Student: Which surface of the target, peptide methionine sulfoxide reductase MsrB, does this 64-residue minibinder cover?

Target: MSVSASGYELTPLTPSQVEEMSADLSAEERRVLLDHGTEHPFCGTLLDNKKEGVYHCRLCDLPLFSSNSKFDSGTGWPSFFQPYDKEHIRYIEDTSLGMTRTEIRCPRCDSHLGHVFPDGPPPTGQRYCLNSIAMVFRDQ

Starting binder: QTERQTYDALLDYLYYLIEQDPDYDPNSPEHYKEQMKRAMEMYEYLHGVKPAEKYIEELLKLLD

Structure prediction before any mutation:
């Protein structure tokens, strides 16, 4: 069984488990998490969240990003310069639009989270761009 | 808005608009340039200012 360096279970969920967990998702949640949609810019509820805490996967509750890594990208989507634990993000090459991007997903439930770009701020130079609807914020 | 923030917003709006267009042809430079124009317009609508034309040149480099 796989456990991350930060102590979280990483064993991928079966398709059956994912299907059961997704039964209560709204249509918009399904469109983003399962159908790879992108929420409209400036519409996400977590964009302007300045509270200290951790952003978890909406479907399986794996911690994805710390508030310590959140920054204002000026784009209209929540942005982070590094994950909570790099083992908590699955990276996939995405050429679907004729250009190369790197899609990010939750490694346990395979939910679509967004994309990561190499145009971010120090210290990492990375910009993880997330749909708010893919995450649940938990206060610290 | 810094130059990095402006470029990143334009890039993100370009991808967003392409995703929303069911008729987009990834092999058509004309389709790409149309979406670039729409991304510049979306930026102006959302941010209240026109982005500098130098960003057109930067976005055209992605066709390579």
């Amino acid at each position: 069984m796989s456990v991350s360096a930060s102590g979280y279970e990483l064993t991928p969920l079966t398709p059956s488990q994912v299907e059961e967990m997704s039964a209560d998702l709204s249509a918009e949640e399904r469109r983003v998490l399962l159908d790879h949609g992108t929420e409209h810019p400036f519409c996400g509820t977590l964009l302007d969240n300045k509270k200290e805490g951790v952003y978890h996967c909406r479907l399986c509750d794996l911690p994805l990003f710390s508030s310590n890594s959140k920054f204002d990208s000026g784009t209209g989507w929540p942005s982070f310069f590094q994950p909570y634990d790099k083992e908590h993000i699955r990276y996939i090459e995405d050429t679907s639009l004729g250009m190369t991007r790197t899609e990010i997903r939750c490694p346990r439930c395979d939910s679509h989270l967004g994309h990561v770009f190499p145009d971010g701020p120090p210290p990492t130079g990375q910009r993880y761009c997330l749909n708010s609807i893919a995450m649940v914020f938990r206060d610290q | 808005q810094t130059e990095r923030q402006t470029y990143d917003a334009l890039l993100d709006y370009l991808y967003y608009l392409i995703e929303q267009d069911p008729d987009y042809d990834p092999n058509s430079p004309e389709h790409y340039k149309e979406q670039m124009k729409r991304a510049m317009e979306m930026y102006e609508y959302l941010h209240g200012v026109k982005p500098a034309e130098k960003y057109i040149e930067e976005l055209l480099k992605l066709l390579d």

Tutor: Mostly through its first helix, it covers target loops around P41, T75, W77, M99 and D119, plus strand residues R101, F117 and R127. All structures and outcomes here are computed rather than measured, with binding differences reflecting how a structure prediction model rates each variant's interface.

Student: What does P26V do in the binder's loop?

Tutor: It ranks about level with the start, which remains the running best. Proline only grazes target L97 and G98, whereas valine rests against them, but binder L11 loses target F117.

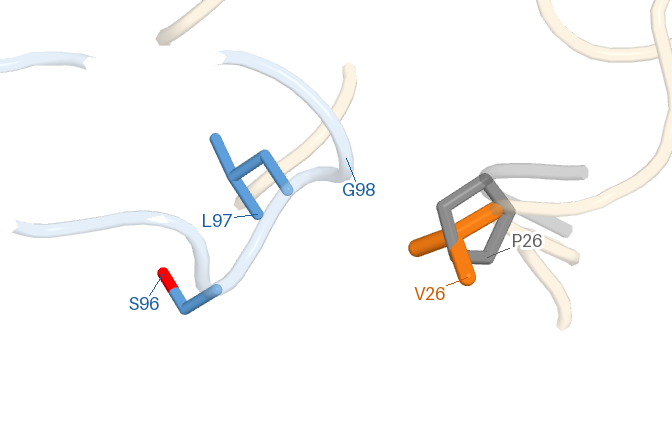
P26V beside target L97 and G98, with the old side chain gray, the new one orange and target residues blue. Only one of the repeated predictions is pictured each time, with dashes for its possible hydrogen bonds; the text follows the consensus of the predictions, so the two can differ.

Student: How about Q1Y, R4H and L62N?

Tutor: This candidate ranks far lower. Tyrosine finds new packing but gives up glutamine's hydrogen bond to the target G74 backbone. Position 4 loses its faint contacts, while N62 still meets target M99. The missing bond may matter, though no change is isolated.

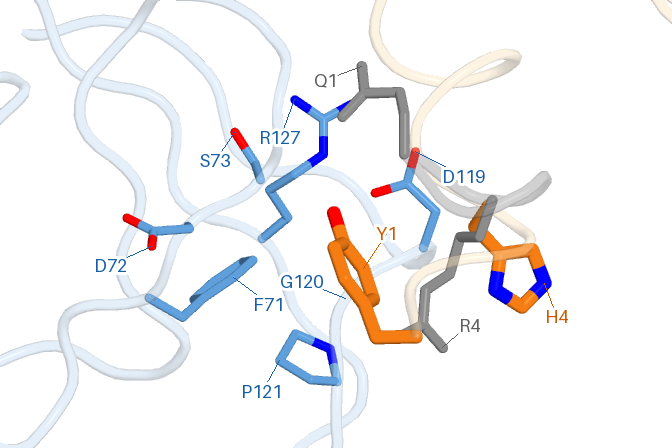
Q1Y and R4H near target F71, S73 and P121, with the old binder laid onto the new pose.

Student: And D8L with M36V?

Tutor: The pair ranks higher and becomes the running best. In helix 1, leucine sacrifices a salt bridge to target R127 but removes a negative charge beside target D119, plausibly relieving repulsion. Position 36, in helix 2, makes no lasting target contact either way.

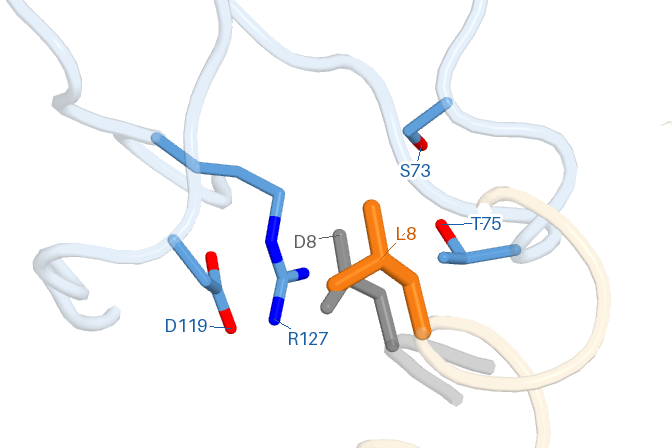
D8L beside target D119 and R127.

Student: What if that leucine becomes serine, L8S?

Tutor: The candidate is predicted to bind more tightly, so serine carries forward. Leucine simply leans on target D119 and R127, whereas serine hydrogen-bonds to both. A small, neutral hydroxyl seems to suit this charged pair.

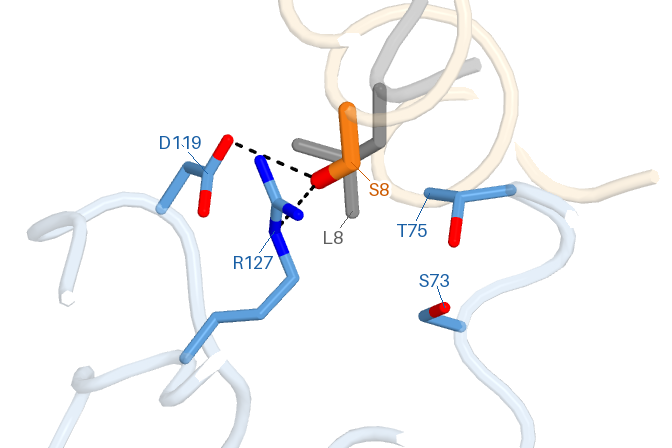
L8S beside target D119 and R127.

Student: What about Y7R, L11M and D64Q?

Tutor: The predicted effect is neutral, and the running best stands. In helix 1, position 7 lets go of target D119 and position 11 of target F117, apparently at little cost. The binder's terminal residue has no steady contact before or after.

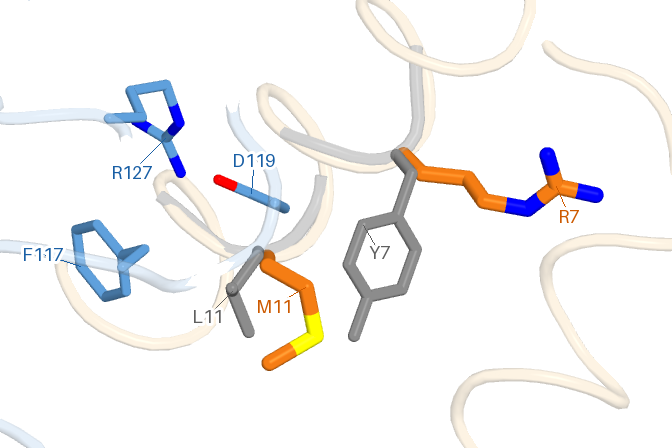
L11M and Y7R near target F117 and D119.

Student: How do S8G, Y13V and Y24K fare?

Tutor: They rank far lower, and the binder cannot be placed reliably. Glycine lacks serine's hydroxyl, and valine lacks the ring that lies against target P41, T75 and W77. Either loss could matter, as could replacing loop residue Y24, although it only brushes target L97.

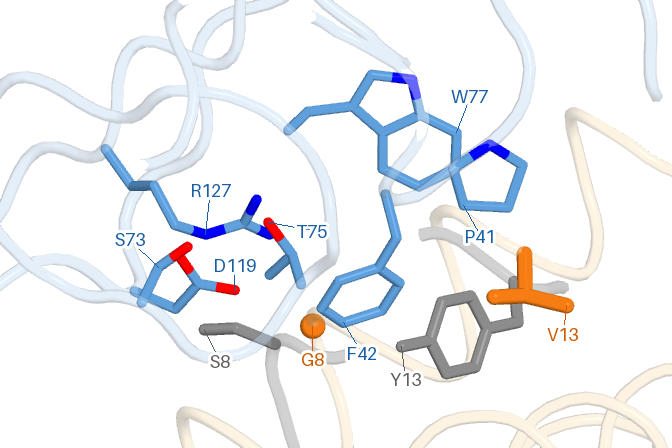
S8G and Y13V with target P41, T75, W77, D119 and R127.

Student: And S8T with Y13F?

Tutor: That is a far poorer predicted binder. Threonine touches target T75 and R127 without serine's hydrogen bonds. Phenylalanine keeps target P41 and W77 but cannot bond to the T75 backbone. Precisely placed hydroxyls appear important at one or both positions.

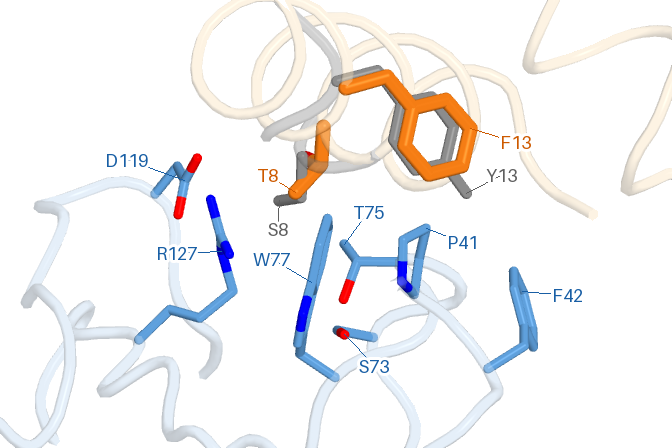
Y13F and S8T with target P41, T75, W77 and R127.

Student: What do I18F and L62V do?

Tutor: They are expected to hurt. Phenylalanine in helix 1 reaches target M99 as well as L97, while position 62 in helix 3 still just grazes M99. The contacts don't explain the drop.

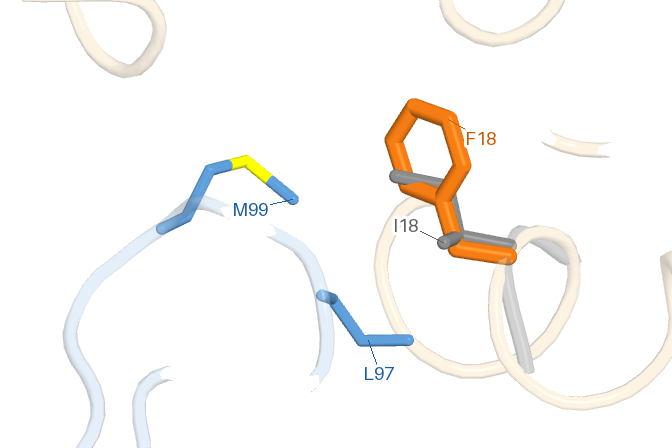
I18F beside target L97 and M99.

Student: How about Y32K and H47F in helix 2?

Tutor: The ranking hardly moves, so neither is kept. Lysine gives up target M99, which binder I18 and L63 now touch, and phenylalanine sits against target F42 as histidine does.

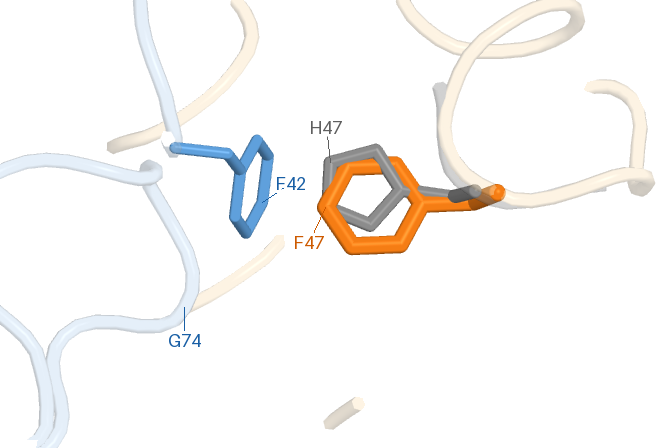
H47F near target F42 and G74.

Student: What happens with A9N, D12E and M42W?

Tutor: The predicted effect is strongly negative, with no trustworthy placement of the binder. In the running best, A9 meets target T75, D12 pairs with target R127, and M42 touches target P41. All three side chains grow, so crowding is plausible.

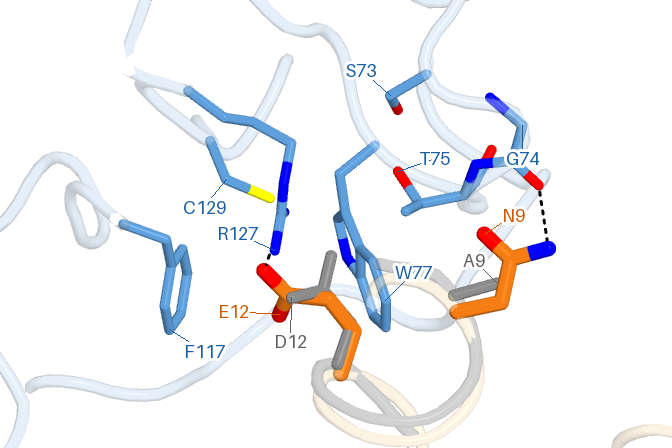
D12E and A9N near target T75, W77 and R127.

Student: And Y16I, Y24A and Y32R?

Tutor: This candidate ranks lower. Binder Y16 spans target T38, H40, P41 and W77, whereas isoleucine reaches only W77. Positions 24 and 32 also lose touch with the target, so the missing ring at 16 is just one possible cause.

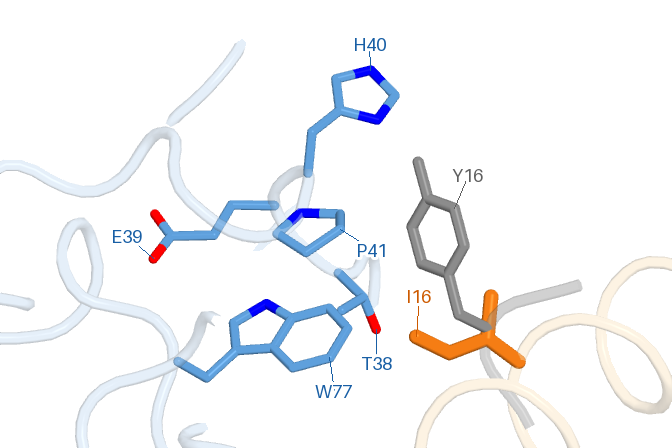
Y16I with target T38, H40, P41 and W77.

Student: What about S8R with Y15E?

Tutor: The candidate is predicted to bind much more weakly. Arginine bonds to the target backbone but brings positive charge beside target R127, a likely repulsion. Glutamate forms a salt bridge with target R101 while losing tyrosine's contacts with target L97 and F117.

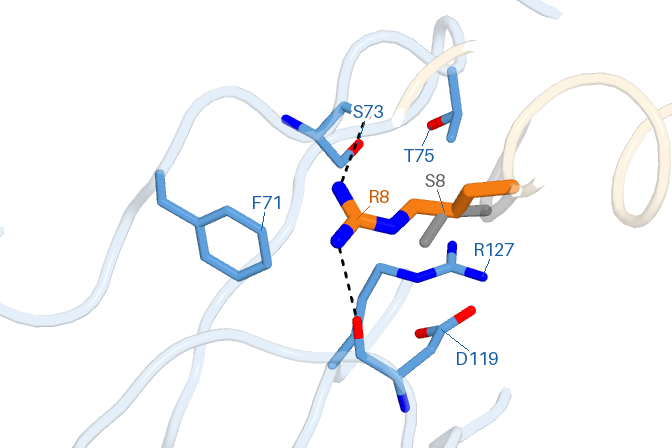
S8R among target S73, T75, D119 and R127.

Student: How do Q1M, Q5H and L62F compare?

Tutor: They rank far lower. Methionine cannot keep glutamine's bond to the target G74 backbone, and histidine retains the bond to target D72 but leaves G74. A looser hold on this loop may outweigh phenylalanine's fuller contact with target M99.

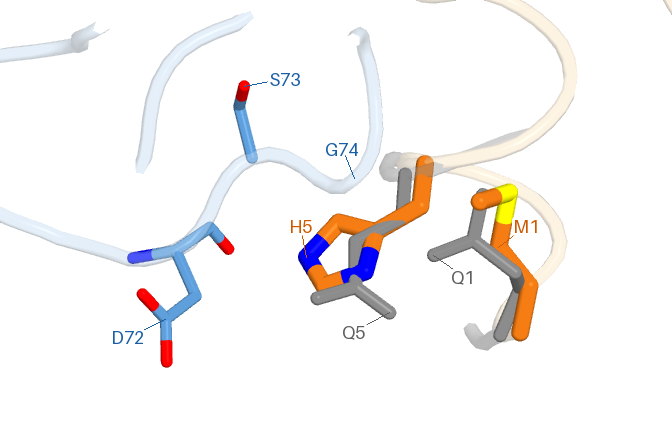
Q5H and Q1M along target D72, S73 and G74.

Student: What do Y7R, L11M and Y32K do together?

Tutor: They give a better predicted binder, the new running best. Positions 7 and 32 release target D119 and M99, respectively, M11 keeps target F117, and binder I18 gains M99. Binder S8 loses its bond to target R127. These contacts offer no clear explanation, and each change also appears in a neutral candidate, so none earns individual credit.

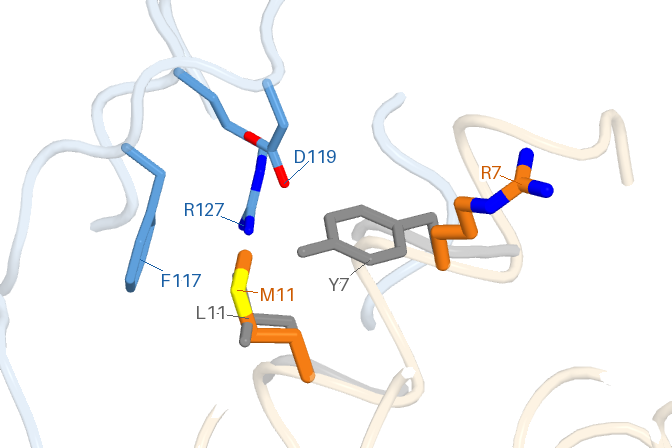
L11M and Y7R with target F117, D119 and R127.

Student: And R4L, A9L and Y16H?

Tutor: They are expected to hurt greatly, and no reliable complex emerges. The original residues touch target P121, T75 and the patch around H40, respectively. Extra bulk at 9 or a smaller ring at 16 could be responsible.

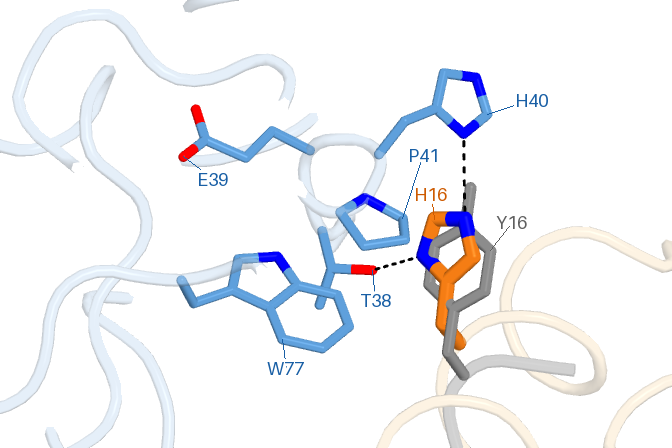
Y16H near target T38, H40, P41 and W77.

Student: How about Q5T with S8E?

Tutor: The pair ranks far lower. Threonine, being shorter, loses the bond to the target D72 backbone. Glutamate gains a salt bridge to target R127 but returns negative charge beside target D119, perhaps repeating the starting aspartate's conflict.

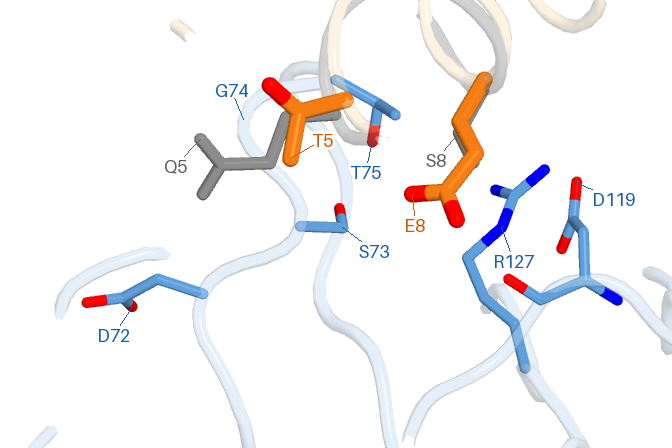
S8E and Q5T near target D72, D119 and R127.

Student: What comes of A9I and D12G?

Tutor: Binding is predicted to be far weaker. Glycine removes the salt bridge to target R127 and most contact with target W77. Isoleucine touches target G74 as well as T75, while binder Q1 and Q5 lose their bonds to that loop, suggesting a disturbed fit.

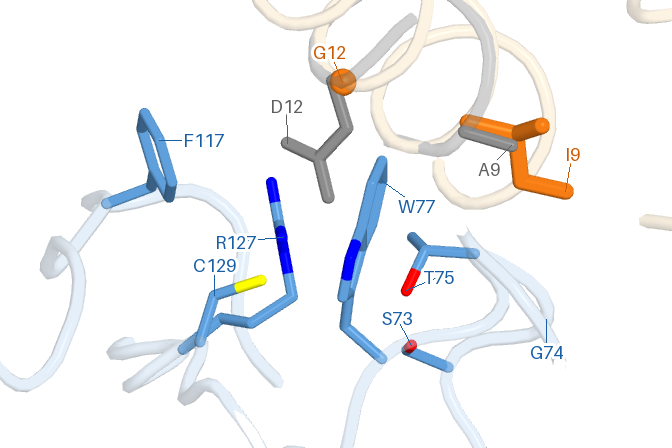
D12G and A9I with target G74, T75, W77 and R127.

Student: And S8Y, A9S and H47Y?

Tutor: The predicted effect is negative. Each new side chain bonds to the target backbone, Y8 at D119 and the others at G74. However, binder positions 9 and 12 lose target T75, and binder L46 loses target P41. The bonds may not repay that lost packing.

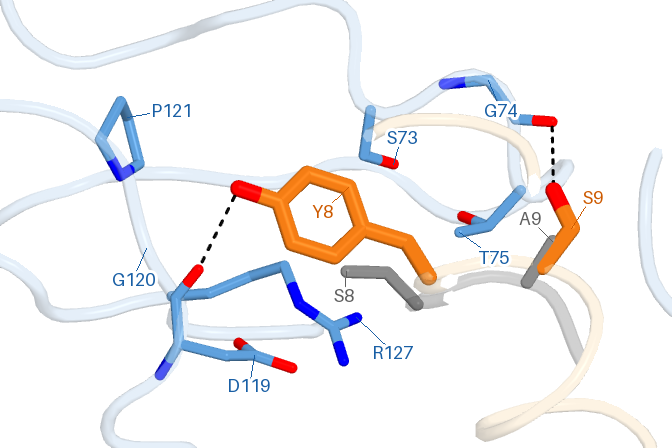
S8Y and A9S near target G74, T75, D119 and R127.

Student: What does Y15A do?

Tutor: It ranks about the same and is not kept. Alanine retains target M99 but loses R101 and F117, while binder L14 and E19 gain contacts nearby. The ring appears dispensable here.

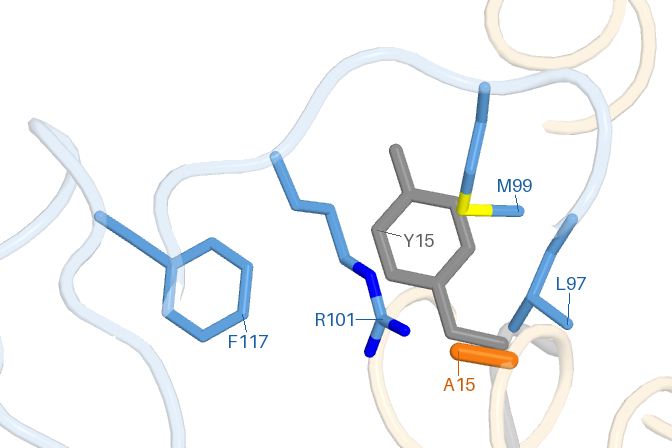
Y15A with target M99, R101 and F117.

Student: Which design is best overall?

Tutor: The one carrying Y7R, D8S, L11M, Y32K and M36V relative to the start. It ranks far higher than the start, with a confidently predicted interface.

Its sequence: QTERQTRSALMDYLYYLIEQDPDYDPNSPEHKKEQVKRAMEMYEYLHGVKPAEKYIEELLKLLD

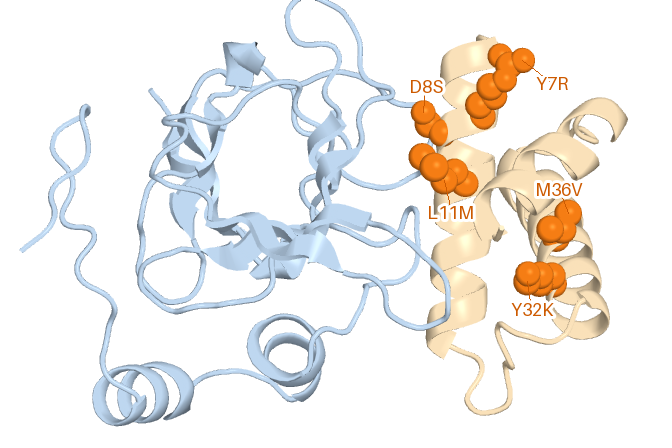
The final complex, with the target pale blue, the binder pale orange and side chains that differ from the start as orange spheres.

Student: So what does this target want from a binder?

Tutor: The predictions favor an interface carried by helix 1. The clearest preference is at binder position 8, where small, neutral serine beats leucine beside target D119 and R127.

Other preferences are inferred from grouped changes. They favor binder Q1 and Q5 bonding to the target's loop backbone, a small A9 against target T75, and D12 pairing with target R127. Tyrosines at 13 and 16 cover target P41 and W77, with Y13 also bonding to the T75 backbone. Binder positions 15, 26 and 47 look more tolerant.

The predictions argue against either charge at 8, bulk at 9, smaller side chains at 13 and 16, and trading the existing hydrogen bonds for hydrophobic contact.